# Mutating a minibinder against HemP

The target is the hemin uptake protein HemP from Pseudomonadota.

Target sequence: MPAHLPHPPPGRPDDATPAATSPAAPGPTPPRRLHSEQLFDGRPEVEITHGDAVYRLRRTALGKLILTK

Starting binder sequence: SLSEAEIIQQVKGSLPALIDAAEDKVLKKKKENGDDDDDDPTKSADFQDLINKGIEAMFDAVASGKSPEAGIQAAVNS

Predicted structure:
């Protein structure tokens, strides 16, 4: 059983101009993606002051970011 | 072009703007749906999703030589 649904060939060439394939400029490859962990500088949370509120940003073990007041 | 430290600083500096945009989006969606819930928008799953996507989008934008605001807009518009 395939793990991916839907199965269809994707996005098949849209009705318009499927051959608009002039090579995407192989131009600048985007830099290696930076990890949001870098916002924390090794700390467990980051405080963000905005207006009269102080928000706290935390990162879960799975890398999800949670922002609370 | 920008160093890793400079990219991080730009993203950090734009976190309040991301919070504003995410709160505004969630509040507008609640109003359009007739939802008068007074719950803090930060408790919304949509808000948390926007924060996560927005931070990632800001990193991508700045690393590509764009402003962090471009990343915020991309996340809000997705």
């Amino acid at each position: 059983m395939p793990a991916h649904l839907p199965h269809p060939p994707p996005g098949r060439p849209d009705d318009a101009t499927p051959a608009a394939t002039s090579p995407a400029a192989p131009g600048p490859t985007p830099p290696r993606r930076l990890h949001s962990e870098q916002l924390f500088d090794g700390r467990p949370e980051v405080e963000i002051t905005h207006g009269d509120a102080v928000y706290r940003l935390r990162r879960t073990a799975l890398g999800k970011l949670i922002l609370t007041k | 072009s920008l160093s890793e430290a400079e990219i991080i600083q730009q993203v950090k500096g734009s976190l309040p703007a991301l919070i504003d945009a995410a709160e505004d989006k969630v509040l507008k969606k609640k109003k359009e749906n007739g939802d008068d819930d007074d719950d803090d928008p930060t408790k919304s799953a949509d808000f948390q999703d926007l924060i996560n996507k927005g931070i990632e989008a800001m990193f991508d934008a700045v690393a590509s030589g764009k402003s962090p605001e471009a990343g915020i807009q991309a996340a809000v518009n997705s």

All structures and effects on binding described here come from computation rather than measurement.

## K to L at position 12, Q to N at 48, E to D at 56

Binder K12, in the first helix, lies against target L39. In the second helix, Q48 hydrogen-bonds to the backbone of target L67, while E56 has no lasting partner.

For this variant, binding probably deteriorates sharply. The model cannot place it reliably, so its contacts and the mutation responsible are unknown. The starting design remains the parent sequence, and mutations carry forward only where stated.

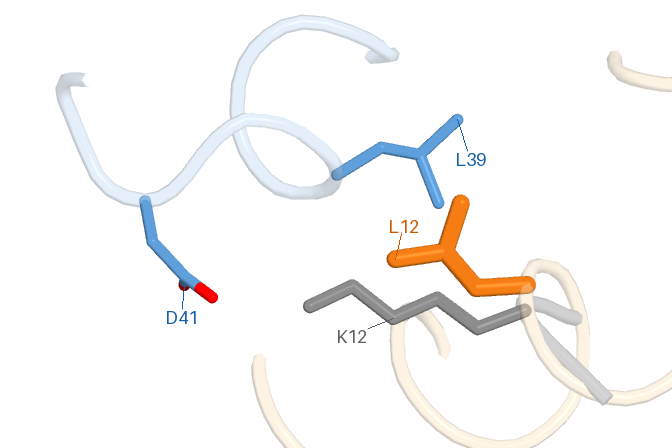
K to L at position 12, overlaid on the parent pose, with the old side chain gray, the new one orange and target L39 and D41 blue. These views use one predicted model apiece and draw its polar contacts as dashes; some don't hold up in repeat predictions, and the text doesn't count them.

## Q to F at position 48, F to W at 59

Binder Q48 bonds to the target backbone, and F59, further along the second helix, covers target L34, S36 and L39.

This form is predicted to grip the target far less tightly, and its placement is uncertain. Phenylalanine cannot make glutamine's side-chain hydrogen bond, and tryptophan may be too bulky at 59.

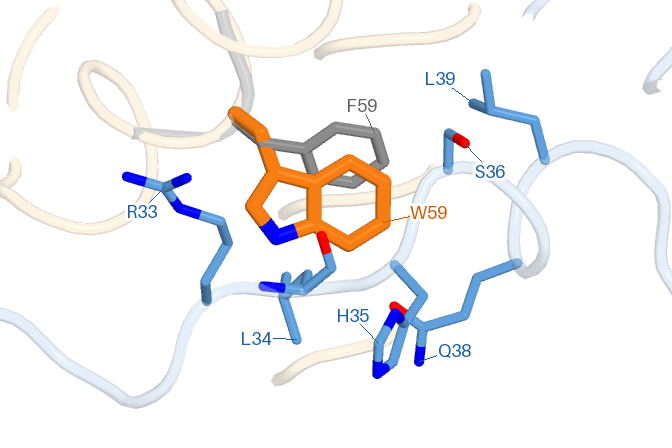
F to W at position 59, overlaid on the parent pose near target L34, S36 and L39.

## F to W at position 47, I to S at 55, E to D at 56, D to G at 60

All these sit in the second helix. Binder F47 meets target L67, and I55 meets target L39 and L65, while E56 and D60 make no regular contact.

Where these mutations are made, predicted affinity drops steeply. No dependable complex emerges. Serine gives up hydrophobic surface and glycine tends to loosen helices, so several causes are plausible.

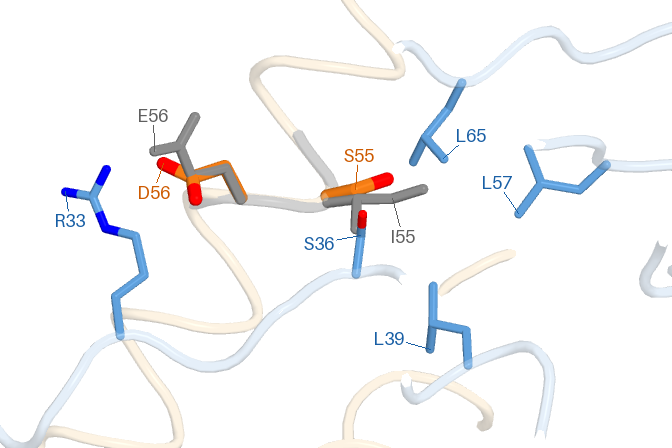
I to S at position 55 and E to D at 56, overlaid on the parent pose near target L39, L57 and L65.

## E to W at position 4, P to L at 16, E to T at 23, Q to Y at 48

Along the binder's first helix, E4 touches target L34, P16 rests against target I48 and H50, and E23 hydrogen-bonds to target Y55. Binder Q48 supplies its bond to the target backbone.

These mutations leave a much weaker binder in the prediction, with no trustworthy pose. Altering hydrogen-bonding residues on both helices may be more than the interface tolerates.

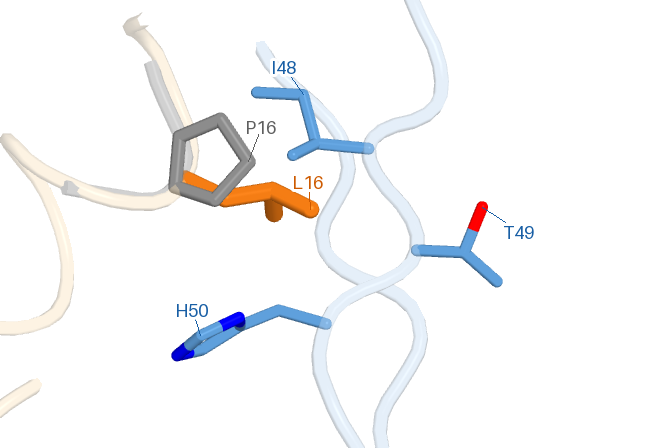
P to L at position 16, overlaid on the parent pose beside target I48, T49 and H50.

## I to L at position 19, F to S at 59

Binder I19, in the first helix, nestles among target I48, Y55 and L67. Binder F59 covers the target patch around S36.

Binding probably deteriorates greatly, and the variant's position on the target is unresolved. Serine may offer too little nonpolar surface at 59, though leucine's different branching could also matter at 19.

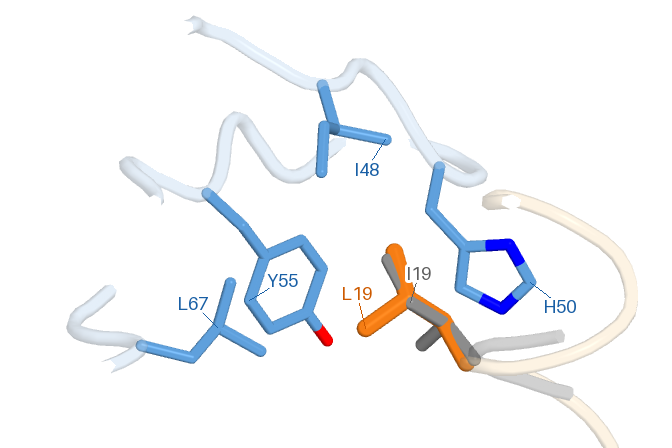
I to L at position 19, with target I48, H50, Y55 and L67.

## E to K at position 4, I to S at 51, D to E at 60

Binder E4 touches target L34, and I51, in the second helix, presses against target L67. Binder D60 has no regular partner.

This form is expected to grip less tightly. Binder K4 lies against target Q38 instead, S51 only grazes target L67, and E60 brushes target R32. Binder I8 gains target L39. The thinner cover over that exposed leucine at target position 67 is a likely cost, and the charge reversal at binder position 4 may add to it.

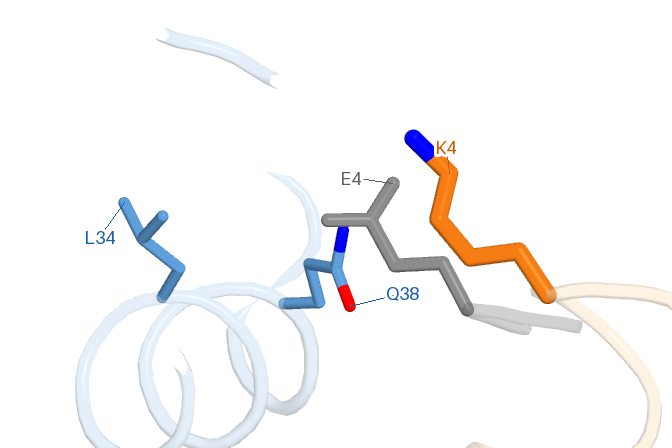
E to K at position 4, with target L34 and Q38.

## V to H at position 11, I to H at 19, E to K at 23, E to K at 56

In the first helix, binder V11 meets target L39, I19 meets target I48, Y55 and L67, and E23 bonds to target Y55. Binder E56 has no lasting contact.

Computed affinity falls a long way, and no reliable arrangement is found. Polar histidines probably suit these hydrophobic sites poorly, although the charge reversals could share the blame.

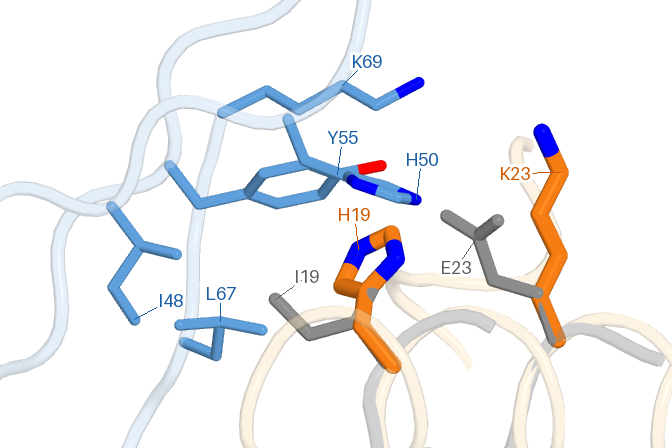
I to H at position 19 and E to K at 23, overlaid on the parent pose near target H50, Y55 and L67.

## I to V at position 8, K to L at 12, E to W at 23, A to L at 63

Binder I8 touches target Q38, K12 touches target L39, and E23 bonds to target Y55. Binder A63, late in the second helix, makes no consistent contact.

The result is predicted to be a far weaker binder. With its pose in doubt, the loss of polar groups at 12 and 23 is only a possible explanation.

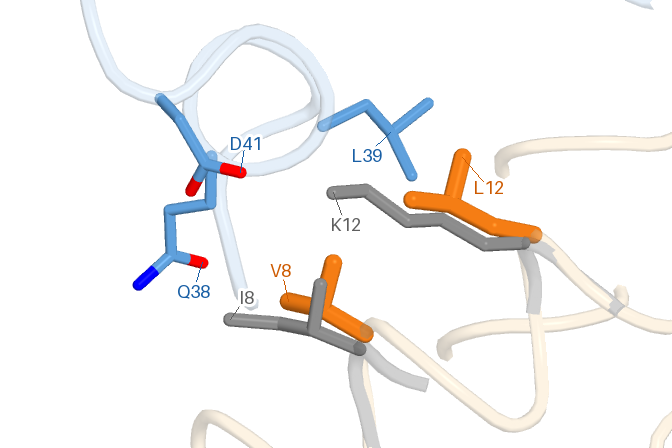
K to L at position 12 and I to V at 8, overlaid on the parent pose near target Q38, L39 and D41.

## K to V at position 12, P to L at 16, F to Y at 59, A to Q at 63

Binder K12 and F59 both reach target L39, with F59 also covering target L34 and S36. Binder P16 meets target I48 and H50, and A63 has no regular partner.

For this variant, binding probably worsens severely, and the model settles on no convincing complex. Replacing proline could reshape the first helix, but the individual effects cannot be separated.

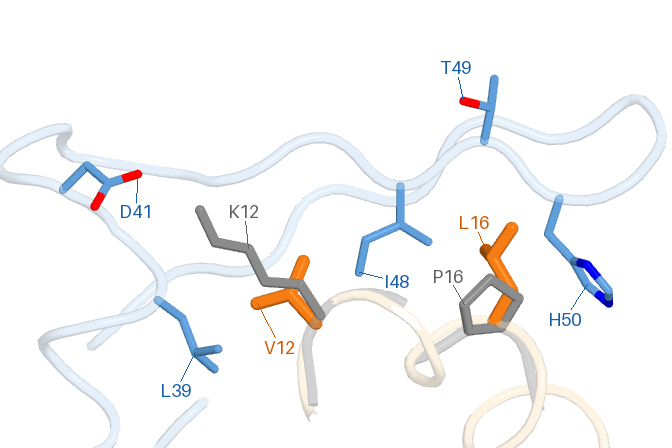
K to V at position 12 and P to L at 16, overlaid on the parent pose near target L39, I48 and H50.

## N to Q at position 52, F to L at 59

Binder N52, in the second helix, rests against target L65 and hydrogen-bonds to its backbone. Binder F59 spans target L34, S36 and L39.

This form is predicted to grip more tightly and becomes the parent sequence. Binder Q52 keeps the same interactions, while L59 retains only target S36. Binder I8 picks up target L39, and loop residue D40 loses its salt bridge to target K69. These contacts do not obviously explain the gain, though a compact hydrophobic residue at 59 may let the helices seat better.

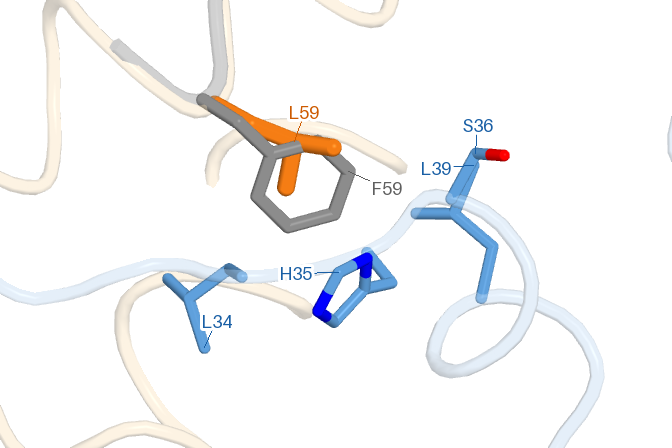
F to L at position 59, with target L34, H35, S36 and L39.

## L to K at position 2, D to W at 20, E to V at 23

Near the binder's N terminus, the L2 backbone hydrogen-bonds to target R32. In the first helix, D20 touches and bonds to target H50, and E23 bonds to target Y55.

Here modelled affinity declines steeply. Binder K2 and W20 keep the old interactions, but V23 loses target Y55. New contacts, a salt bridge from binder K12 to target D41 and binder L59 against target L34, do not compensate. The missing tyrosine hydrogen bond is the most visible suspect.

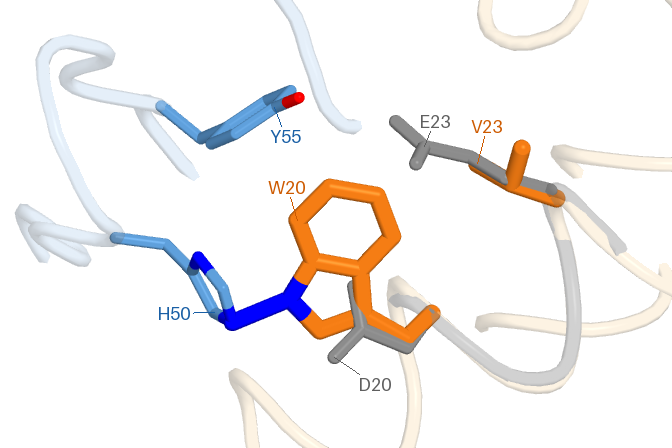
D to W at position 20 and E to V at 23, with target H50 and Y55.

## S to A at position 14, Q to N at 48

Binder S14, in the first helix, has no lasting contact, while Q48 bonds to the backbone of target L67.

The pair is expected to leave a much weaker binder. Yet binder N48 keeps the bond and A14 remains uninvolved. Binder K12 and D40 even gain salt bridges to target D41 and K69, respectively, and binder L59 reaches target L34. The contacts do not account for the loss, although the shorter amide may strain the fit.

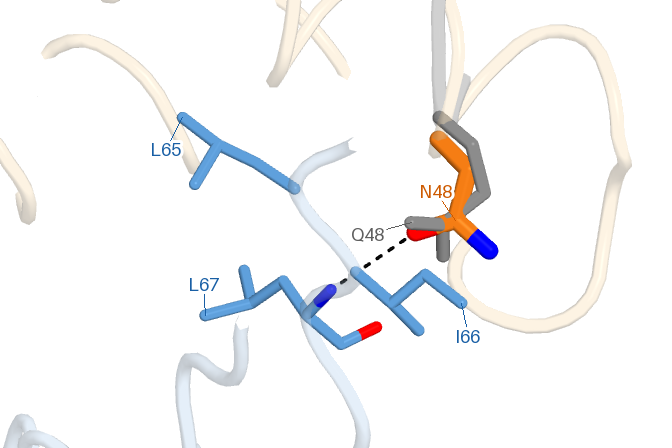
Q to N at position 48, with target L65, I66 and L67.

## E to D at position 4, D to P at 37, Q to H at 52, V to L at 62

In the parent sequence, binder E4 touches target L34 and bonds to target Q38, and Q52 touches target L65 and bonds to its backbone. Binder D37, in the loop, and V62, in the second helix, have no regular partners.

Binding probably improves, and this variant becomes the parent sequence. Binder D4 keeps target L34 and trades the glutamine bond for a salt bridge to target R32. Binder H52 preserves the earlier interactions and adds target K64, while binder I8 gains target L34. P37 and L62 stay off the interface. The charge pairing and histidine's broad ring plausibly help, but neither is tested alone.

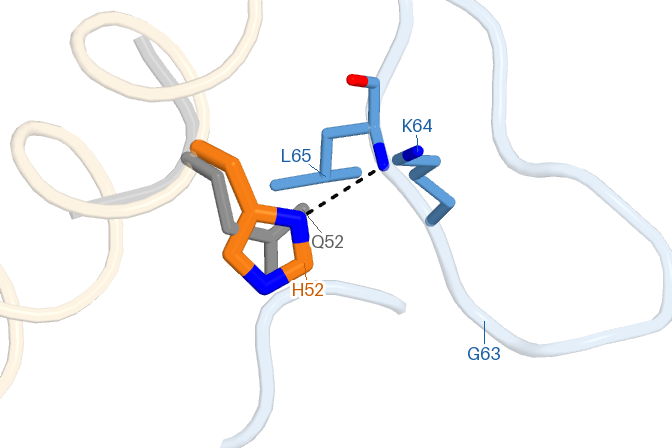
Q to H at position 52, with target G63, K64 and L65.

## K to R at position 12, D to E at 40, Q to E at 48

Binder K12 now touches target L39 and bonds to its backbone, and D40 skims target K69. Binder Q48 lies against target I66 and bonds to the backbone of target L67.

This form is computed to grip far less tightly. Binder R12 keeps its hydrogen bond but leans against target V46 instead. Binder E40 and E48 form salt bridges with target K69 and K64, respectively. E48 still touches target I66 but loses the backbone bond, probably because glutamate lacks an amide donor. Exposed salt bridges may be poor compensation.

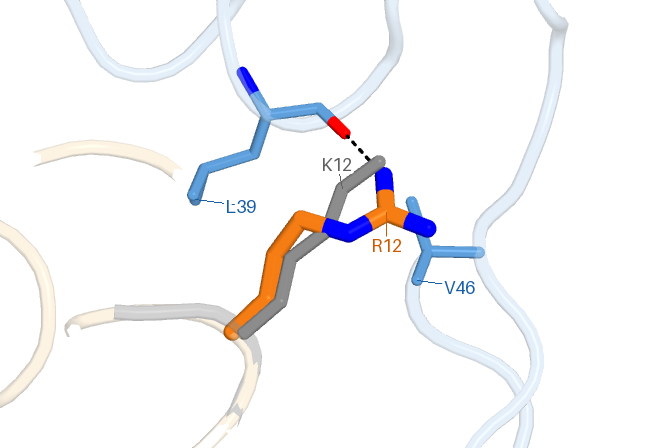
K to R at position 12, with target L39 and V46.

## I to V at position 8, I to E at 51, I to V at 55

Binder I8 contacts target L34, Q38 and L39, I51 contacts target L67, and I55 contacts target L39, L57 and L65.

Where these mutations are made, predicted affinity plunges, and the placement becomes unreliable. Glutamate at 51 would put a charge against a leucine, and the valines would thin the hydrophobic layer.

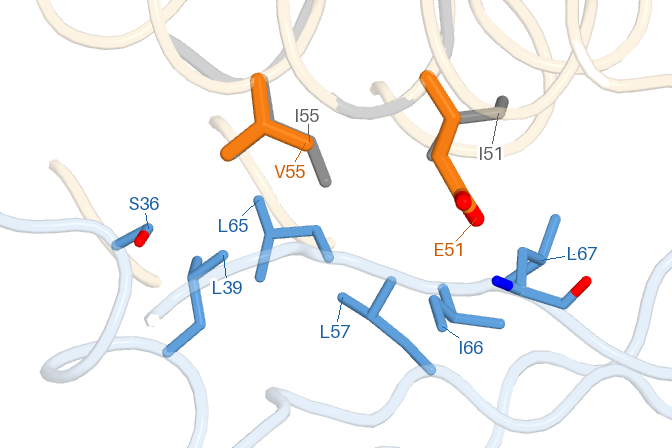
I to V at position 55 and I to E at 51, overlaid on the parent pose near target L39, L57, L65 and L67.

## D to Y at position 4, Q to Y at 48

Binder D4 pairs with target R32 and touches target L34. Binder Q48 meets target I66 and the backbone of target L67.

The tyrosines leave a far weaker predicted binder that cannot be positioned with confidence. Losing the acid at 4 and the amide at 48 could each contribute.

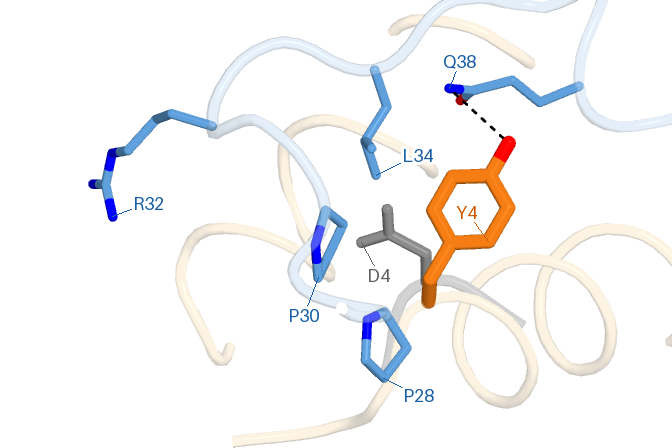
D to Y at position 4, with target R32, L34 and Q38.

## D to E at position 35, D to P at 36, A to P at 45

Binder D35 and D36 sit in the loop between the helices, and A45 is near the start of the second helix. None touches the target consistently.

For this variant, binding probably improves, and it becomes the parent sequence. The new residues also stay clear of the target, and binder I55 loses target L39, so the contacts offer no explanation. The prolines may stiffen the loop and helix entry in a useful shape.

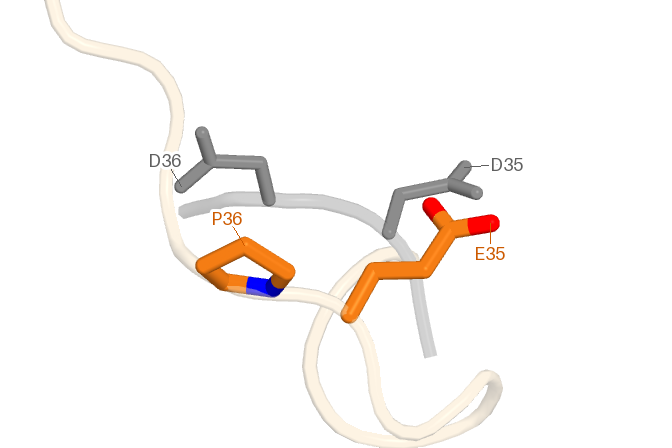
D to E at position 35 and D to P at 36, with no target residue near enough to draw.

## L to K at position 15, F to M at 47

Binder L15, in the first helix, rests against target I48, and F47, in the second, against target L67.

This form is predicted to grip much less tightly and yields no credible pose. Lysine would bring charge into a hydrophobic patch, and flexible methionine may replace the ring poorly.

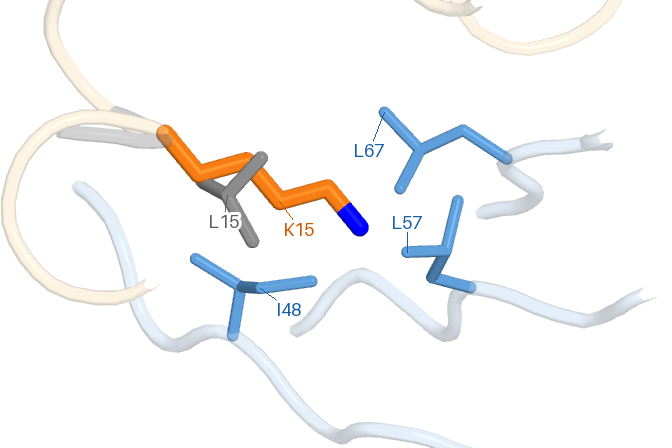
L to K at position 15, overlaid on the parent pose near target I48, L57 and L67.

## L to I at position 2, I to V at 7, D to F at 20, I to V at 51

The binder's L2 backbone bonds to target R32, and its first-helix I7 touches target L34. Binder D20 touches and bonds to target H50, and I51 meets target L67.

Modelled affinity falls sharply. Binder I2, V7 and V51 keep their partners, and the S3 backbone gains a bond to target R32. However, binder F20 only skims target H50, binder I19 loses that histidine, and binder I8 loses target L34. A looser fit at both ends of the first helix may be responsible.

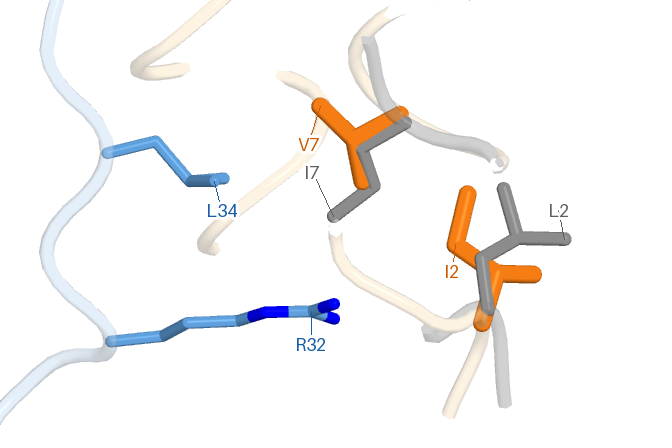
I to V at position 7 and L to I at 2, with target R32 and L34.

## The resulting design

The best design carries D4, E35, P36, P37, P45, H52, L59 and L62 in place of the starting residues. It is predicted to bind far better than the starting design, and its interface is modelled with confidence.

Final binder sequence: SLSDAEIIQQVKGSLPALIDAAEDKVLKKKKENGEPPDDDPTKSPDFQDLIHKGIEAMLDALASGKSPEAGIQAAVNS

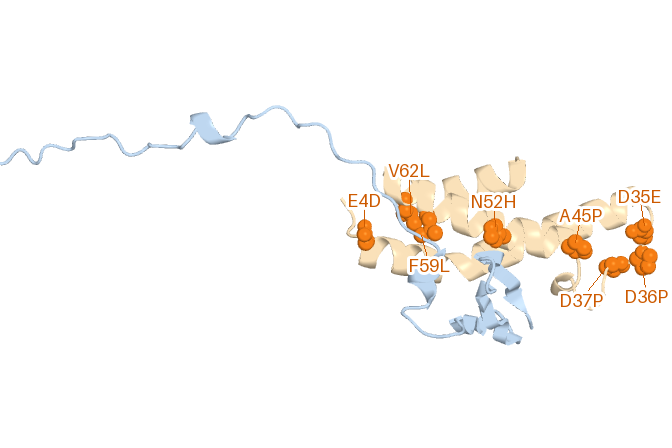
The whole final complex, with the target pale blue, the binder pale orange and side chains that differ from the start as orange spheres.

## What HemP wants from a binder

The predictions favor a hydrophobic face spread over both helices. Binder I7, I8 and V11 cover the target's L34 and L39 region, while L15, P16 and I19 cover the surface around target I48, H50 and Y55. Binder F47, I51 and I55 meet the strand leucines, target L57, L65 and L67. At binder position 59, leucine appears in the favored designs, whereas variants with tryptophan, tyrosine or serine fare poorly.

Around this face, the predictions favor well-placed polar groups. Binder Q48 and H52 bond to the backbone of target L67 and L65, and every variant that replaces Q48 does much worse. Binder D4 pairs with target R32, K12 bonds to the backbone of target L39, and D20 and E23 bond to target H50 and Y55. Prolines in the loop and at the start of the second helix may help indirectly.

The predictions argue against making the hydrophobic face polar, trimming its isoleucines or swapping the polar anchors for aromatics, and extra salt bridges do not guarantee a gain. Every variant combines mutations, so the preference at any single position remains an inference.